# Mutational analysis of a minibinder against a DUF6036 protein

The target was a DUF6036 domain-containing protein from *Ferrimicrobium*.

Target sequence: MPNEPLTRTDLIVVLHELADALDAAGIEAQLYIVGGAAMVLGYSARDVTRDVDAQYYPKNAINNVAAAIARRHHLPNDWLNDNAAMFISPVKDDEKRRLFLSKGSVTIQTASAEALLAMKIRASRPRMDNFDIAFLCEHLEITSIVQAVDLYETYYPEDRLPKYALTILRAILKLDK

The starting binder, a three-helix protein of 63 residues, had the sequence: MSKQRRRPDIAARVLLDLDEQGEINLSPEIIESLRALLEAKNDEELRERFQKVQRALLRWESQ

Backbone model:
Amino acid sequence: MPNEPLTRTDLIVVLHELADALDAAGIEAQLYIVGGAAMVLGYSARDVTRDVDAQYYPKNAINNVAAAIARRHHLPNDWLNDNAAMFISPVKDDEKRRLFLSKGSVTIQTASAEALLAMKIRASRPRMDNFDIAFLCEHLEITSIVQAVDLYETYYPEDRLPKYALTILRAILKLDK
Amino acid sequence: MSKQRRRPDIAARVLLDLDEQGEINLSPEIIESLRALLEAKNDEELRERFQKVQRALLRWESQ
């Protein structure tokens, strides 16, 4: 079988194992989960994701524990990764990010709906992101292009909204009438 | 009156429209799963078919 995607239950199991191992090792750690895993964990907007895309510290200790988890659970070596192309500064989401898990000195958080929508608009991929954008627009009560652009510019004030993102947003918001 | 909730079918229709316009190239498996989602008759079928779309898209993205 090809790599099976991670379910909500899978994510909960592996993230608790990660936190338990880091805490048992006395490691102070922070993880900020974005992407599809945040959609699954924070909003139940979908059921599966390929990986856990996150910003995390300390990187080497967390990577070592994640590799051990990958071997035990037969997951890809990069099931947890920090490869996201268009991270926002985590500081911009400080007041809205959501706690997923706190275990001793380990904290795991998920991105807010606002930050997720901005990052998905920035990425503008027509695949799963299209479904996530539609969900997040409904969740945030965004009904116009102006609202979507204003939110995007809060997180990316110096980046033009991608052309393809505008196409997707117009289509989603037009069909939602 | 409450507004009609956005559903996966809106996103599915957008993807199929973009494919028909030549803006993206969906595989036959993806097209079939999106059409099946749009044919769902109730919320239970919609949820089940959305799960299949999610798995198909993730497989496609991993190729």
């Amino acid at each position: 079988m090809p790599n099976e995607p991670l379910t909500r239950t899978d994510l909960i199991v592996v993230l608790h194992e990660l936190a338990d191992a880091l805490d048992a090792a006395g490691i102070e750690a922070q993880l900020y989960i974005v992407g599809g895993a945040a959609m699954v964990l924070g909003y139940s907007a979908r059921d599966v994701t390929r990986d856990v895309d996150a910003q995390y510290y300390p990187k080497n200790a967390i990577n070592n524990v994640a590799a051990a988890i990958a071997r035990r659970h037969h997951l890809p070596n990069d099931w947890l990764n920090d490869n996201a192309a268009m991270f926002i500064s985590p500081v911009k989401d400080d007041e809205k990010r959501r706690l997923f898990l706190s275990k001793g000195s380990v904290t795991i958080q998920t991105a807010s709906a606002e930050a997720l929508l901005a990052m998905k608009i920035r990425a503008s991929r027509p695949r799963m992101d299209n479904f996530d954008i539609a969900f997040l627009c409904e969740h945030l009560e965004i009904t116009s292009i102006v609202q979507a652009v204003d939110l995007y510019e809060t997180y990316y004030p110096e980046d033009r909204l991608p052309k393809y993102a505008l196409t997707i947003l117009r289509a989603i918001l037009k069909l939602d009438k | 009156m409450s507004k009609q909730r956005r559903r996966p079918d809106i996103a599915a229709r957008v993807l199929l429209d973009l494919d028909e316009q030549g803006e993206i190239n969906l595989s036959p498996e993806i097209i079939e799963s999106l059409r099946a989602l749009l044919e769902a008759k109730n919320d239970e079928e919609l949820r089940e078919r959305f799960q299949k779309v999610q798995r198909a898209l993730l497989r496609w993205e991993s190729q």

The target site combined a helical surface, including Phe131, Glu138 and Ile172, with loops around Pro5, Asp47 and Arg127. All structures and binding effects were computed rather than measured.

## R55Y

We began with R55Y in helix 3, where arginine formed a salt bridge with target Glu4 and touched Pro5. It was predicted to help binding and became the current lead. Tyrosine lost the salt bridge but covered target Pro5 and Val48, suggesting that this nonpolar patch suited a ring.

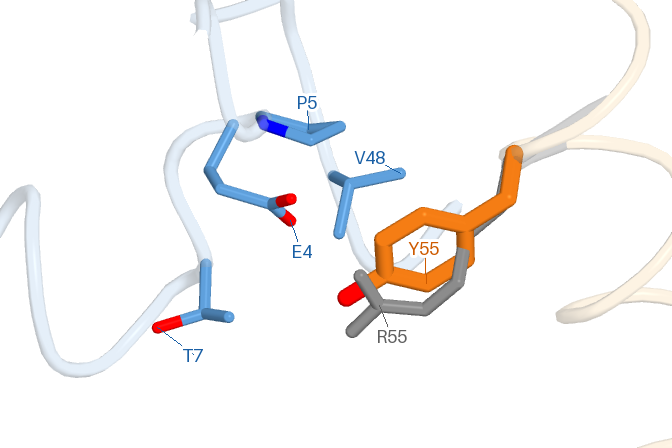
R55Y, with the old side chain in gray, the new in orange, and target Glu4, Pro5 and Val48 in blue. Dashes in these pictures mark polar contacts in a single prediction; some don't hold up in repeat predictions, and the text doesn't count them.

## A11V, L15W, Q54F and Y55L

Binder Ala11 and Leu15 contacted target Asn130 and Phe131, Gln54 hydrogen-bonded to target Asp47 and Val48, and Tyr55 covered target Pro5 and Val48. Our model estimated that mutating all four greatly diminished binding. No reliable pose emerged; crowding or lost hydrogen bonding could have contributed.

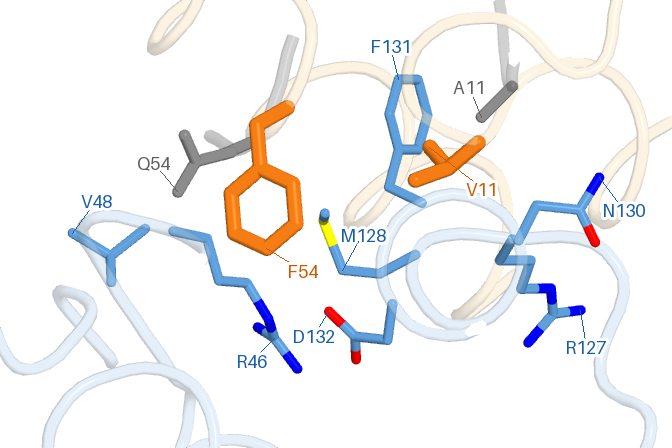
Q54F and A11V overlaid on the lead's pose, near target Val48, Met128 and Phe131.

## L15F

L15F alone enlarged the helix 1 leucine beside target Asn130 and Phe131. On this prediction, it would make binding weaker. Phenylalanine additionally reached target Pro126 and Arg127, so the contacts did not explain the decline.

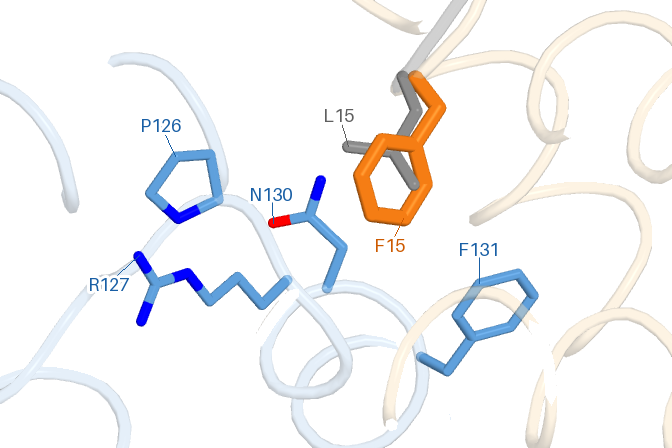
L15F beside target Pro126, Arg127, Asn130 and Phe131.

## L15K, I24V, Q51E and Y55R

The next design changed binder Leu15 and Tyr55 along with Ile24, a loop residue against target Pro126 and Tyr164, and Gln51, which grazed target Asp47. It was predicted to hurt binding severely. The binder could not be placed reliably, perhaps partly because lysine brought charge beside target Phe131.

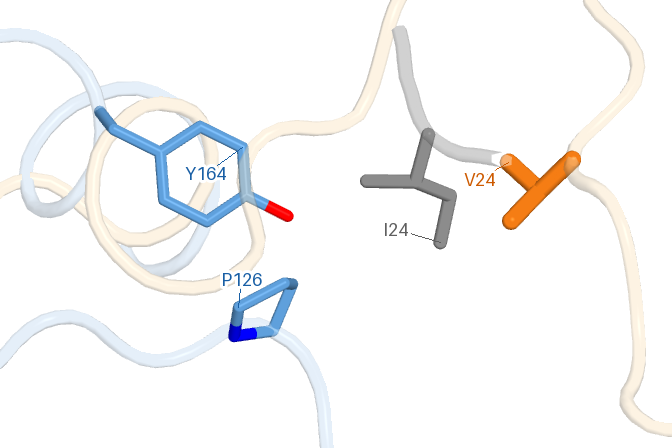
I24V overlaid on the lead's pose, near target Pro126 and Tyr164.

## L15E, Y55L and L57I

Binder Leu15 and Tyr55 were mutated again, now with Leu57, which rested on target Met128 and Phe131. The model estimated that this sharply diminished binding. The pose was uncertain, although burying glutamate at position 15 would plausibly be costly.

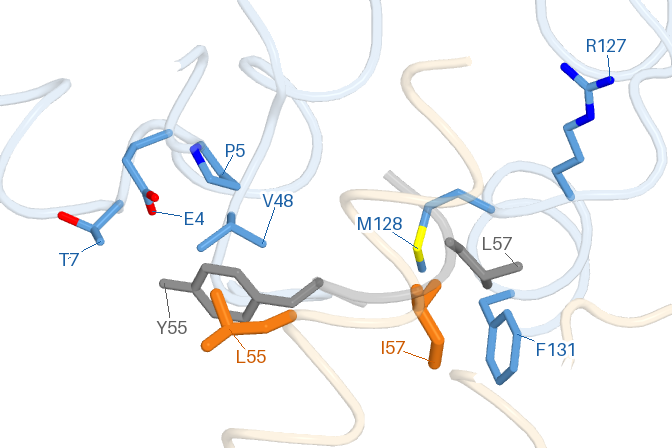
L57I and Y55L overlaid on the lead's pose, near target Pro5, Val48, Met128 and Phe131.

## R7E, A12M, R13A and L37M

Binder Arg7 paired with target Glu138, Arg13 touched target Leu175, and Ala12 and Leu37 met target Phe131. On this prediction, replacing them would make binding much weaker. No dependable pose resulted, leaving charge repulsion and crowding as conjectures.

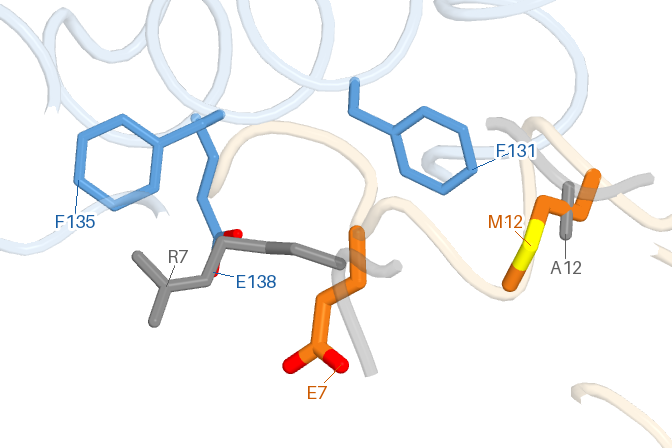
R7E and A12M overlaid on the lead's pose, near target Phe131, Phe135 and Glu138.

## R7L, A12W and E61D

Another design altered binder Arg7 and Ala12 with Glu61, which touched target Arg127 and hydrogen-bonded to the Met128 backbone. It was predicted to hurt binding badly. Its placement was unresolved; tryptophan may have been too large for alanine's space beside target Phe131.

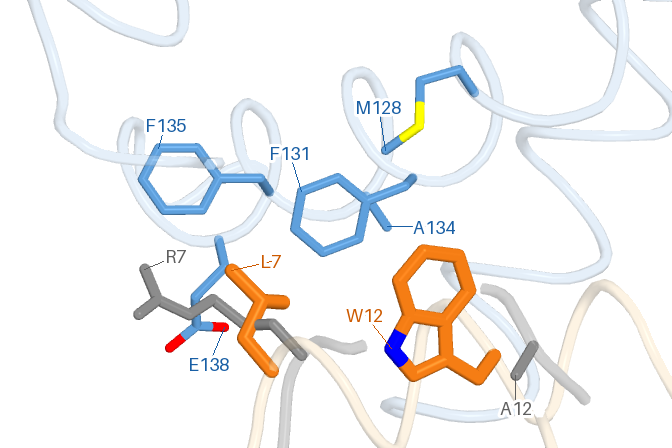
R7L and A12W near target Phe131, Phe135 and Glu138.

## R7A

R7A shortened the helix 1 arginine that lay against target Phe135 and formed a salt bridge with Glu138. Our model estimated that it boosted binding, and it joined R55Y in the current lead. Alanine contacted target Ala134 and Phe135, suggesting that a snug fit mattered more here than the charge pair.

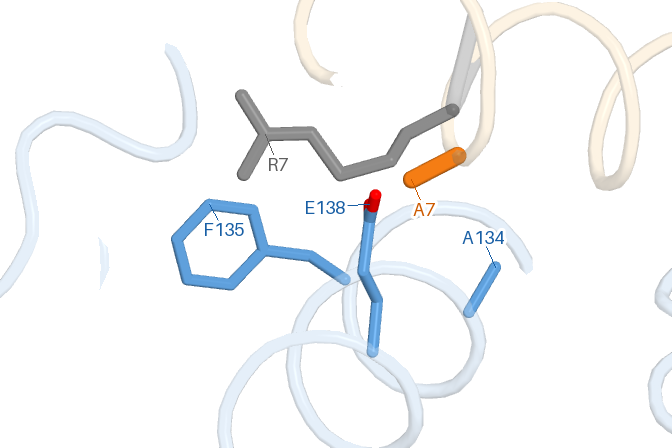
R7A beside target Ala134, Phe135 and Glu138.

## K3R, I24Y and Y55L

Binder Lys3 touched target Glu138, Ile24 met target Pro126, and Tyr55 covered target Pro5 and Val48. On this prediction, the three mutations would make binding weaker. Tyr24 gained hydrogen bonds to target Pro126, Asn130 and Tyr164, but Arg3 had no stable partner and Leu55 lost target Pro5. These losses may have outweighed the new bonds.

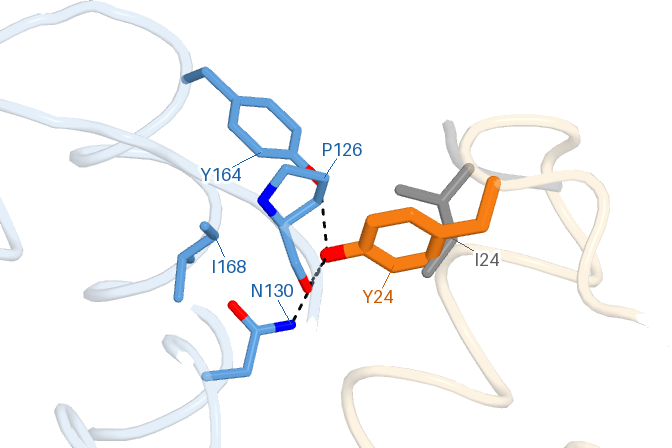
I24Y beside target Pro126, Asn130 and Tyr164.

## V14K

We turn to V14K, which replaced a helix 1 valine nestled against target Ala171 and Ile172. It was predicted to hurt binding greatly. The binder shifted, with Lys14 touching target Leu175 and pairing with Asp176, while binder Ile10 lost target Ile172. The hydrophobic patch probably could not accommodate a charge.

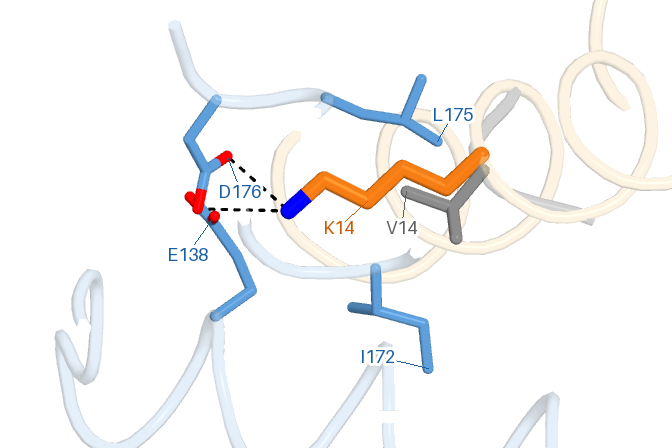
V14K near target Ile172, Leu175 and Asp176, with the previous binder overlaid on the new pose.

## L37R, Q51H, Q54K and Y55F

Binder Leu37 and Gln51 only brushed target Phe131 and Asp47, respectively, whereas Gln54 and Tyr55 engaged the target's Val48 loop. The model estimated that mutating them strongly diminished binding. No trustworthy pose was found; losing the hydrogen bonds of Gln54 was one possible cause.

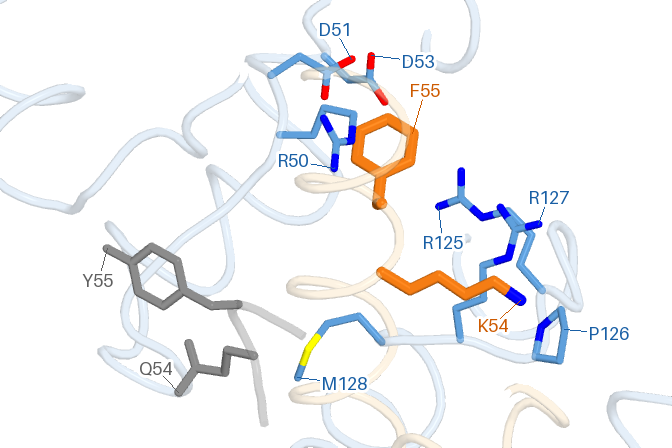
Q54K and Y55F overlaid on the lead's pose, with target Arg50, Arg127 and Met128.

## R6L, L15Y and W60L

Binder Arg6 formed a salt bridge with target Asp176, Leu15 met target Asn130 and Phe131, and Trp60 lay against target Arg127. On this prediction, the mutations would make binding far weaker. Tyr15 hydrogen-bonded to the target backbone at Pro126 and Arg127, but both new leucines scarcely reached the target. Their lost contacts, or bulk at position 15, may have been responsible.

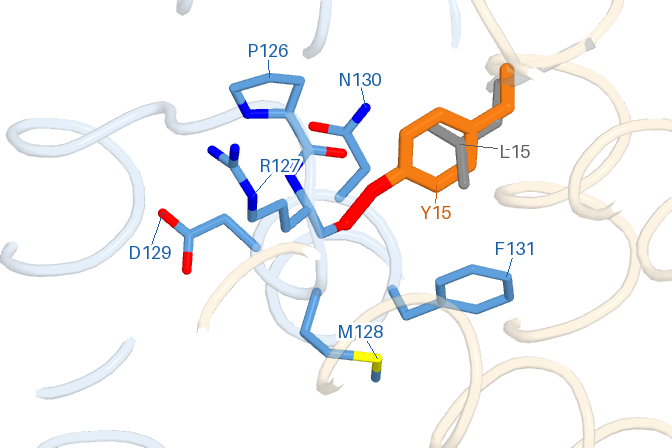
L15Y beside target Pro126, Arg127, Asn130 and Phe131.

## V53I, R59H and E61A

In helix 3, binder Val53 touched target Phe131, Arg59 grazed target Arg50, and Glu61 engaged target Arg127 and Met128. Replacing them was predicted to hurt binding. Ile53 kept its contact, His59 brushed target Asn3, and Ala61 had no lasting partner, though no single mutation could be blamed.

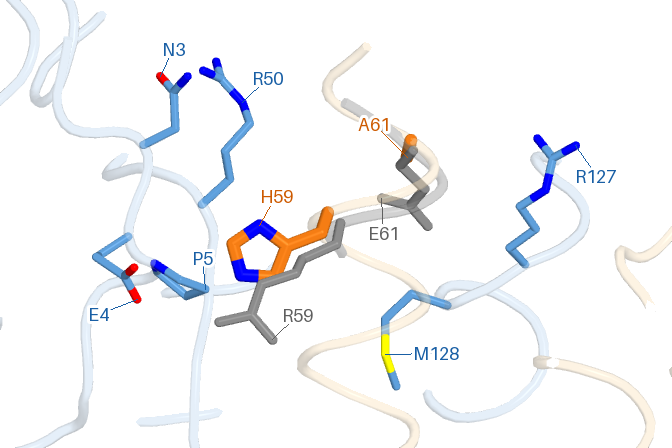
E61A and R59H near target Asn3, Arg50, Arg127 and Met128.

## L18Q, Q51R, L58F and W60F

Binder Leu18 and Gln51 made only marginal contacts, Leu58 met target Pro5 and the Val48 loop, and Trp60 lay on target Arg127. Our model estimated that the four mutations boosted binding, and all entered the current lead.

Gln18 hydrogen-bonded to target Asn130 and Tyr164, and Arg51 formed a salt bridge with target Asp47. Phe58 spread across target Asn3, Glu4, Pro5 and Arg50, while Phe60 retained target Arg127. Better polar pairing and broader aromatic packing may both have contributed, even as binder Glu61 lost its contacts.

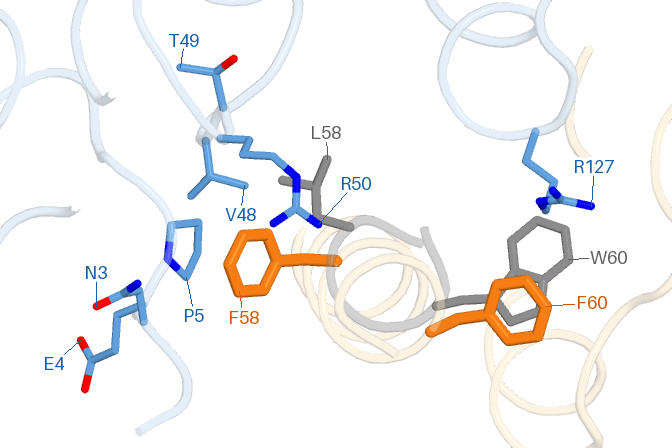
L58F and W60F near target Asn3, Pro5, Arg50 and Arg127.

## R5E, P8I and L57I

Binder Arg5 skimmed target Glu138, Pro8 touched target Phe131, and Leu57 met target Arg127, Met128 and Phe131. On this prediction, the mutations would make binding stronger, and all were kept. Glu5 had no persistent partner, Ile8 retained target Phe131, and Ile57 lost it. Elsewhere, binder Arg6 gained a salt bridge with target Glu138, and binder Arg47 a hydrogen bond to target Ser44. Removing proline may have steadied helix 1, but that change was not isolated.

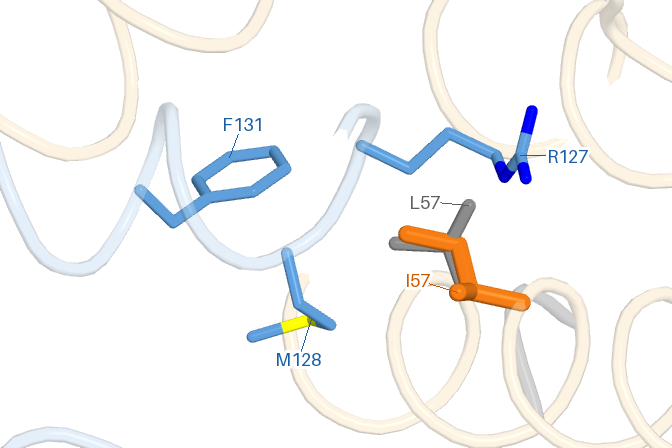
L57I beside target Arg127, Met128 and Phe131.

## K3E

K3E reversed the charge of a helix 1 residue touching target Glu138. It was predicted to leave binding about the same and was not retained. Glu3 touched target Phe135 and hydrogen-bonded to His139, gains possibly offset by contacts lost at binder Ile8 and Arg47.

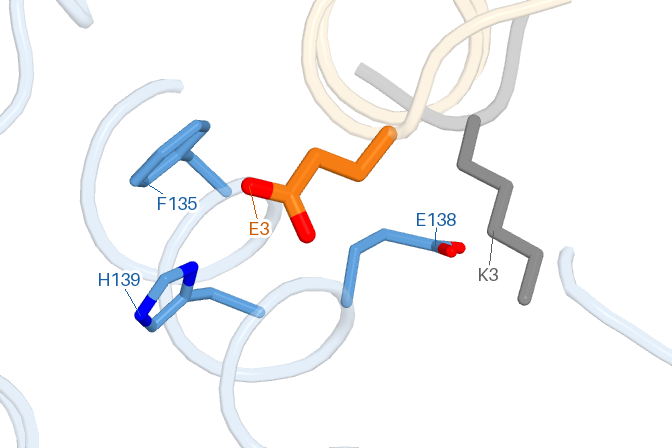
K3E beside target Phe135, Glu138 and His139.

## The resulting design and the target's preferences

The best design carried R5E, R7A, P8I, L18Q, Q51R, R55Y, L57I, L58F and W60F, and was predicted to bind far better than the start.

Final sequence: MSKQERAIDIAARVLLDQDEQGEINLSPEIIESLRALLEAKNDEELRERFRKVQYAIFRFESQ

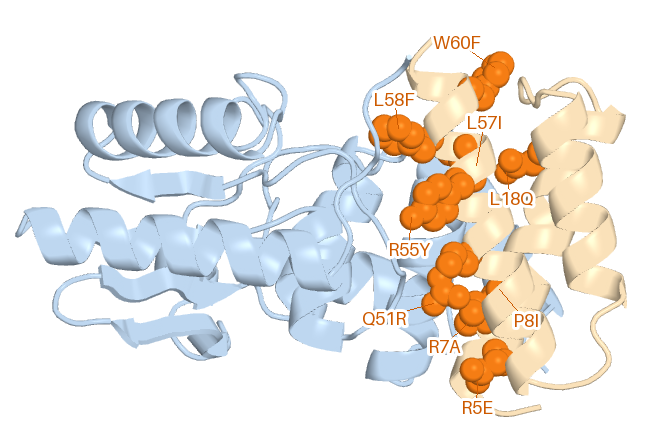
The final complex, with the target pale blue, the binder pale orange, and mutated side chains as orange spheres.

The predictions favored a nonpolar binder face around target Phe131, supplied by Ile8, Ala11, Ala12, Leu15, Leu34, Phe50 and Val53, with binder Ile10 and Val14 against target Ile172. They also favored a small residue at binder position 7 and aromatic rings at 55 and 58 over target Pro5. Polar contacts bordered this face: binder Arg6 with target Glu138 and Asp176, binder Gln18 with target Tyr164, and binder Arg51 and Gln54 with the target's Asp47 loop. Of the retained mutations, only R7A and R55Y were tested alone.

The clearest changes to avoid were lysine at binder position 14 and phenylalanine at 15. Combined mutations argued more tentatively against enlarging Ala11 or Ala12 and against replacing Arg6 or Gln54. Additional contacts did not by themselves ensure stronger predicted binding.